# Mutational analysis of a nanobody designed against a trout CARD protein

The target was a CARD domain-containing protein from Salmo trutta, possibly a single domain of it: LQQQNHVQEQSALEYITNGRRRLIGRLQNLPLIVENLFQRKVLHEEEVSKIQAEVDRFDQTRKILDWVSAKGEAACYELLMILDITRKRTLDDADLQQWITFYPDILLSFRLALICWHCAF

The starting binder was a nanobody (VHH): QVQLQESGGGLVQAGGSLRLSCAASGSSISNYTMDWDRQAPGKQRELVATITSSGTANYADSVKGRFTISRDNAKNTVYLQMNSLKPEDTAVYYCNAGKIIGPGSFEDYWGQGTQVTVSS

The two are predicted to dock like this:
């Protein structure tokens, strides 16, 4: 914040990992999240079926987060954007609303780092 | 800065009830989300109940309708009322206090756990 050349290095993967415990207990409307991940081609048909087969919503949330994290940074970015766009329907907890609000600051730092990388090469 | 001490565990017959308590010290829990997790032998720790600072509670499906989480901020204590206990509920139960403090930053405090054993 106070240093112009300081770039926050927390990635989308790290952001989800750090928030994992809070998401597992409090994420709402999992069908909407899974549908959006499928439409964005983050999840394939087989993966959606395996997630939907999980009856415990905490376990279902856990499976979503773990699968997205295993797919890497781009998948994690898509999940964060989905949560932000749908937050009135998926994040009905004050802590989670605040948590996703912090993400735009992380995104801006990440985009600036990508721009610098591009310029250097 | 938050210390948590669970109590109320023990041996109980299937169908019975227990009430776990989690007493906090060092700081008020009024701004923390409080959780109960459990860990059975040879299994991973699992979240069973959570209650936000505003009092909203959520439960794992395996305990929904049987367990009730509650908080008493004046006593700085969180409770887990466990009814209709099953042998599958046998585990060490842990209390957690959590709060978001910034971008990607959290406070998490854990108790030492209390054993619940449900005999059939």
């Amino acid at each position: 914040l106070q240093q112009q050349n300081h770039v926050q290095e927390q990635s989308a993967l790290e952001y989800i990992t750090n928030g994992r415990r809070r998401l597992i207990g409090r994420l709402q409307n999992l069908p909407l999240i899974v549908e959006n991940l499928f439409q964005r081609k983050v999840l394939h048909e087989e993966e959606v079926s395996k997630i939907q087969a999980e009856v415990d919503r905490f376990d279902q949330t856990r499976k979503i987060l773990d699968w997205v994290s295993a797919k890497g940074e781009a998948a994690c970015y898509e999940l964060l954007m989905i949560l932000d766009i749908t937050r009135k329907r998926t994040l009905d907890d004050a802590d989670l609303q605040q948590w996703i609000t912090f993400y735009p600051d992380i995104l801006l730092s990440f985009r600036l780092a990508l721009i610098c990388w591009h310029c250097a090469f | 800065q938050v210390q948590l001490q669970e109590s109320g565990g023990g041996l109980v017959q299937a169908g019975g009830s227990l009430r776990l308590s989690c007493a906090a010290s060092g700081s008020s829990i009024s701004n923390y989300t409080m959780d109960w997790d459990r860990q059975a032998p040879g299994k991973q720790r699992e979240l069973v109940a959570t209650i936000t600072s505003s009092g909203t509670a959520n439960y794992a499906d395996s305990v929904k309708g049987r367990f009730t989480i509650s908080r008493d901020n004046a006593k700085n204590t969180v409770y887990l009322q466990m009814n209709s206990l099953k042998p599958e509920d046998t585990a060490v139960y842990y209390c957690n206090a959590g709060k978001i403090i910034g971008p990607g930053s959290f406070e998490d405090y854990w108790g030492q756990g209390t054993q619940v054993t449900v005999s059939s």

Both chains are numbered sequentially, without an antibody numbering scheme. The site was largely helical, with the target's basic R21, R22 and R26 flanked by aromatic F58, W99 and F102 and acidic D93 and D95. All structures and binding effects came from computational models, not measurements. Each mutant was compared with the template, the best design up to that point.

## 1. I100→M

In the binder's CDR3, I100 packed against target D95 and W99. With methionine, the modelled interface improved, and this mutant became the template. M100 lay against target Q98, W99 and F102, suggesting that a longer, flexible side chain suited this aromatic patch.

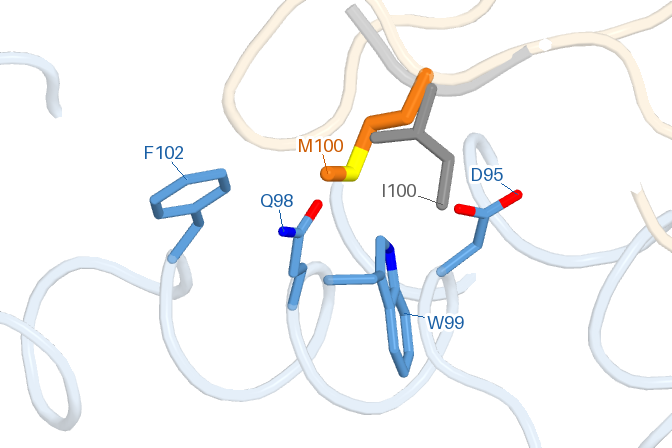
I100→M near target D95, Q98, W99 and F102, with the old side chain gray, the new one orange and target residues blue. The close-ups each come from a single predicted structure, whose polar contacts are dashed; only those that persist from model to model count as bonds in the text.

## 2. D35→N + G104→S

Binder D35 (CDR1) formed a salt bridge with target R21, and the backbone of G104 (CDR3) hydrogen-bonded to target N18. Predicted binding was sharply reduced, and the template was retained. No reliable binding mode emerged; losing the acidic partner of R21 was a plausible but unisolated cause.

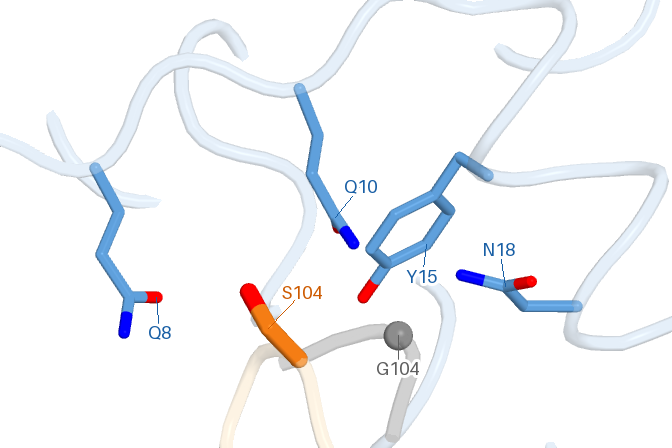
G104→S, laid onto the template's pose, near target Q10, Y15 and N18.

## 3. N96→E + G98→I

In CDR3, N96 rested against target R21, while G98 grazed target R22. The pair was predicted to be strongly deleterious and was discarded. The complex could not be modelled with confidence, perhaps because larger side chains crowded these arginines, despite glutamate's complementary charge.

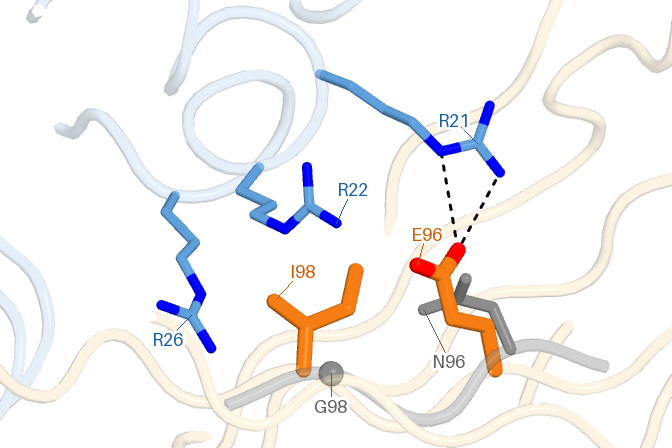
N96→E + G98→I near target R21, R22 and R26.

## 4. T52→I + N96→L + G104→K

T52 (CDR2) lightly touched target R26 and D93, while binder N96 and G104 met target R21 and N18, respectively. The mutant came out far behind in the prediction and was dropped. Its placement was uncertain, leaving no contacts to explain the result.

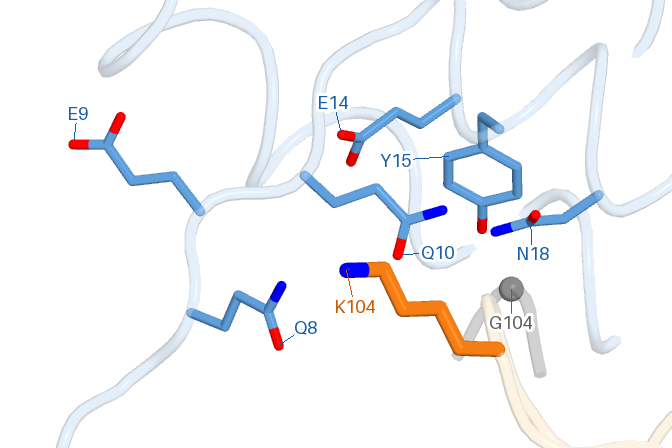
G104→K near target Q10, E14, Y15 and N18.

## 5. K99→W + M100→V + G104→T

Within CDR3, K99 brushed target R22, M100 covered target Q98, W99 and F102, and G104 bonded to target N18. The modelled interaction got much weaker, so the template stood. The nanobody adopted a different pose, with its V100 against target N36 and I85, suggesting that the altered loop no longer fitted the original site.

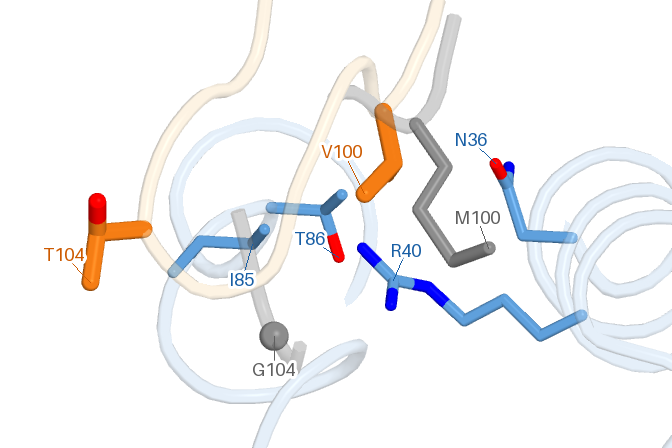
M100→V + G104→T near target N36 and I85, with the old binder laid onto the new pose.

## 6. T33→N + G104→L

T33 (CDR1) hydrogen-bonded to target R26 and lay against it; binder G104 offered target N18 only its backbone. Predicted binding was improved, and both mutations were carried forward. Binder N33 stayed against R26 and bonded to target D93, L104 packed against target Q10, Y15 and N18, and D35 gained a salt bridge with R26. Leucine may have supplied nonpolar surface that serine, lysine and threonine had not, although position 104 never changed alone.

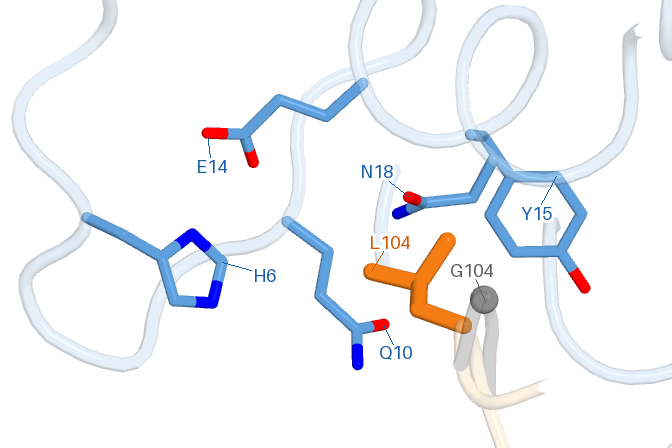
G104→L near target Q10, E14, Y15 and N18.

## 7. N33→K + F106→L

Binder N33 contacted target R26 and D93, and F106 (CDR3) lay across target N18, R22 and W99. The modelled interface deteriorated, and neither mutation was kept. K33 bonded to the backbone of target R21 but brought positive charge near R22, a likely source of repulsion. Binder L106 only skimmed target N18.

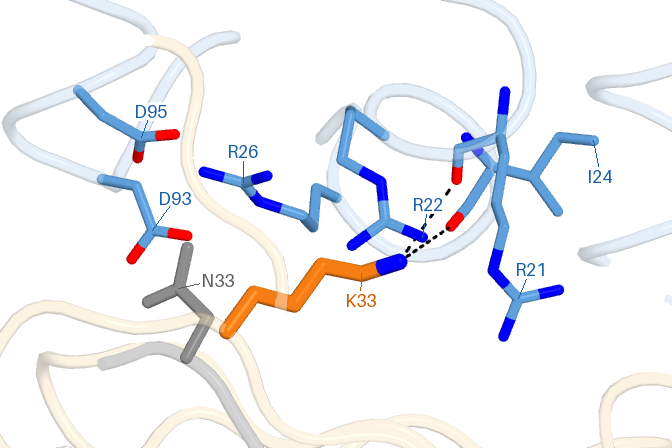
N33→K near target R21, R22, R26 and D93.

## 8. N33→G + L104→F + F106→N

Binder N33 and F106 began with those same contacts, while L104 rested on target Q10, Y15 and N18. This combination came out ahead in the prediction and became the template. G33 hydrogen-bonded through its backbone to target R26, F104 packed against target Q10, E14 and Y15, and N106 bonded to target N18, including its backbone. Aromatic packing and new polar contacts may together have outweighed the loss of binder F106.

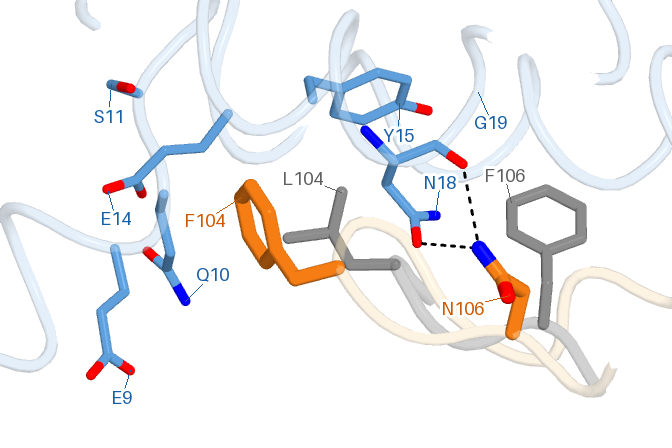
L104→F + F106→N near target Q10, E14, Y15 and N18.

## 9. D35→W + D108→W

Binder D35 formed salt bridges with target R21 and R26, as did D108 (CDR3) with target R22. Predicted binding fell steeply, and the aspartates were retained. No dependable pose was found, consistent with bulky, neutral rings being poor substitutes for charge pairing.

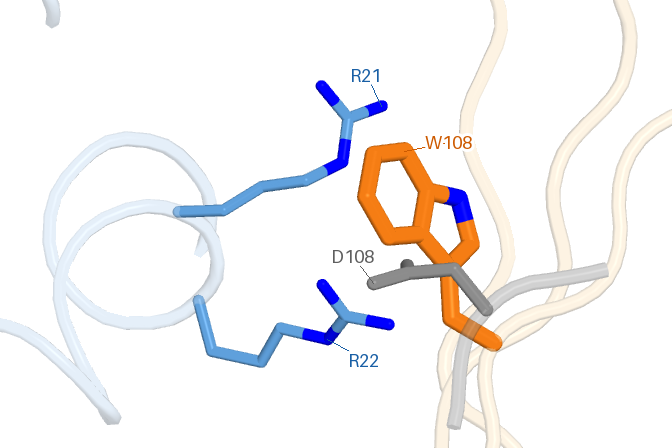
D108→W, laid onto the template's pose, near target R21 and R22.

## 10. T50→M + Y59→W + D108→F

In CDR2, T50 bonded to the backbone of target G25 and packed against G25 and F58, while Y59 grazed target R57 and F58. Binder D108 paired with target R22. The modelled interface deteriorated severely, and the template was unchanged. M50 packed without the hydrogen bond, W59 remained peripheral, and F108 hardly reached R22. The lost salt bridge probably contributed.

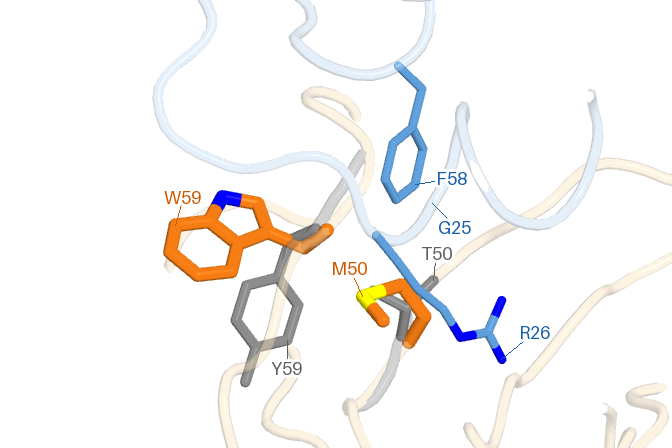
T50→M + Y59→W near target G25, R26 and F58.

## 11. Y59→F + S105→G

Binder Y59 bordered target R57 and F58, and the backbone of S105 (CDR3) bonded to target N18. These mutations were predicted to be roughly neutral and were not adopted. F59 remained marginal, and G105 made no persistent contact, a loss possibly offset by a new backbone bond from binder E107 to target R22.

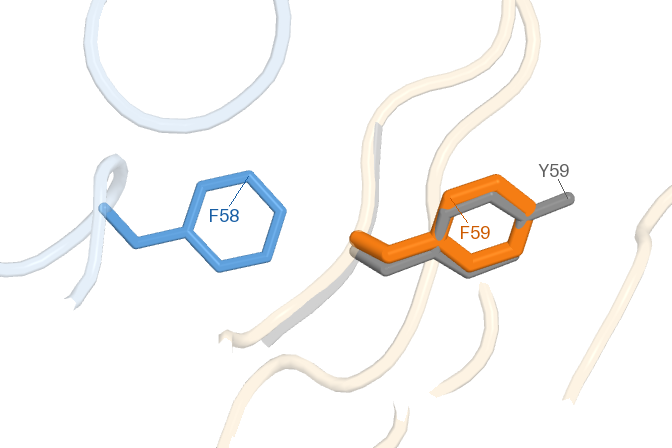
Y59→F near target F58.

## 12. G98→H + F104→A

Binder G98 lightly touched target R22 and D95, while F104 covered target Q10, E14 and Y15. The modelled interaction got weaker, so the mutant was set aside. H98 packed against and bonded to target R22, but that arginine's salt bridge with binder D108 disappeared. A104 made only glancing contacts, so lost packing could also explain the decline.

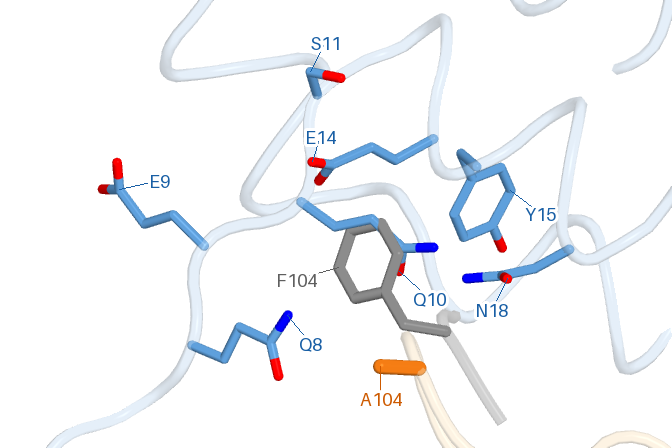
F104→A near target Q10, E14, Y15 and N18.

## 13. T52→A + K99→R

Binder T52 now packed against target R26, D92 and D93 and bonded to the D92 backbone; K99 skirted target R22 and D95. The pair was predicted to be beneficial and entered the template. A52 gave up most of its contact, whereas R99 packed against target D95 and binder N96 gained a hydrogen bond to target R22. Arginine may have suited the acidic neighbor, although no salt bridge appeared and neither mutation was tested alone.

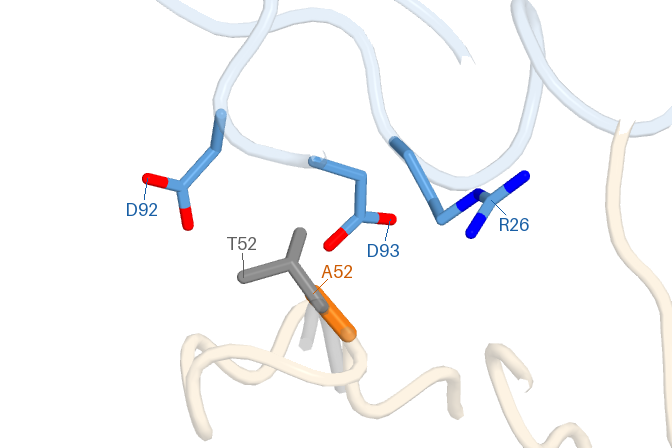
T52→A near target R26, D92 and D93.

## 14. G33→R + S53→I

Binder G33 now only brushed target R26, and S53 (CDR2) bonded to target D93 through both side chain and backbone. Predicted binding was greatly reduced, and the template was kept. R33 packed against target R22 and R26 but placed like charge beside R21 and R22, while I53 lost stable contact. Repulsion and lost hydrogen bonds probably both mattered.

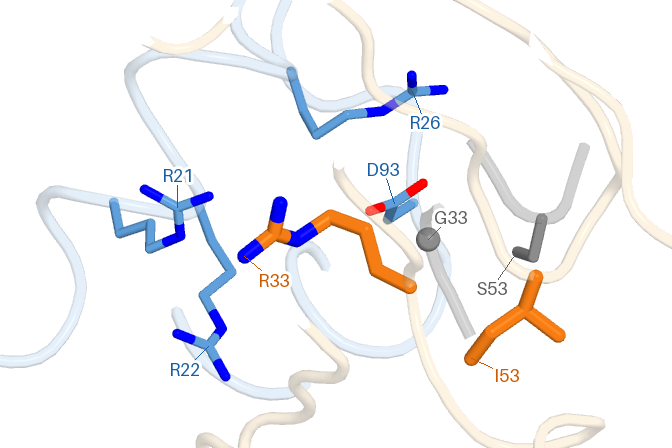
G33→R + S53→I near target R21, R22, R26 and D93.

## 15. T50→V + N106→H

Binder T50 bonded to the backbone of target G25 and packed against G25 and F58; N106 bonded to the backbone of target N18. Predicted binding was essentially unchanged, and the template remained. V50 preserved the packing and H106 bonded to N18, suggesting that threonine's hydroxyl was dispensable here, perhaps helped by new backbone bonds from CDR3.

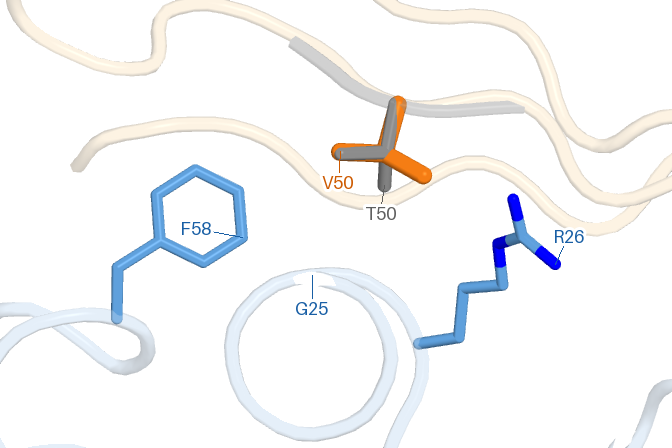
T50→V near target G25, R26 and F58.

## The best design and the target's preferences

Mutant 13 was the best overall, carrying T33→G + T52→A + K99→R + I100→M + G104→F + F106→N. It came out far ahead of the starting design in the prediction, with a confidently modelled interface.

Its sequence was: QVQLQESGGGLVQAGGSLRLSCAASGSSISNYGMDWDRQAPGKQRELVATIASSGTANYADSVKGRFTISRDNAKNTVYLQMNSLKPEDTAVYYCNAGRMIGPFSNEDYWGQGTQVTVSS

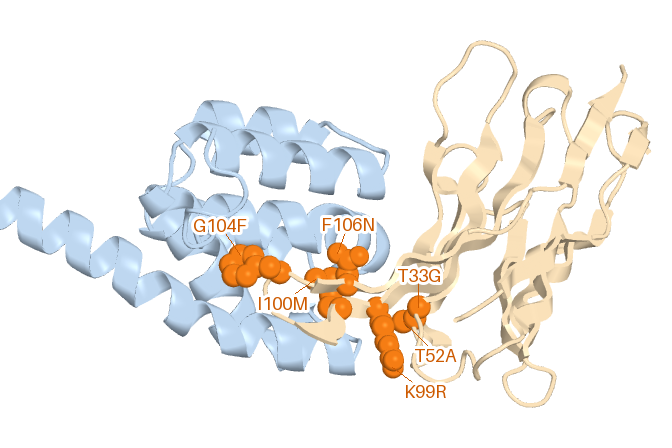
The final complex, with the target pale blue, the binder pale orange and side chains that differ from the start shown as orange spheres.

The predictions favored acidic binder residues facing target R21 and R22, supplied by D35, D37 and D108. They also favored flexible, nonpolar methionine at binder position 100 against target W99, and leucine or phenylalanine at 104 against target Y15. Small polar binder residues at 53, 54 and 56 bonded to target D92 and D93, and asparagines at 96 and 106 bonded to target R22 and N18, respectively. Binder L47, T50, N58 and A60 surrounded target F58, and R99 rested on target D95.

The predictions disfavored designs that neutralized binder D35 or D108, placed positive charge at 33, enlarged 96 or 98, or truncated F104 to alanine. Only I100→M was tested alone, so the other preferences remained inferences from combined mutations.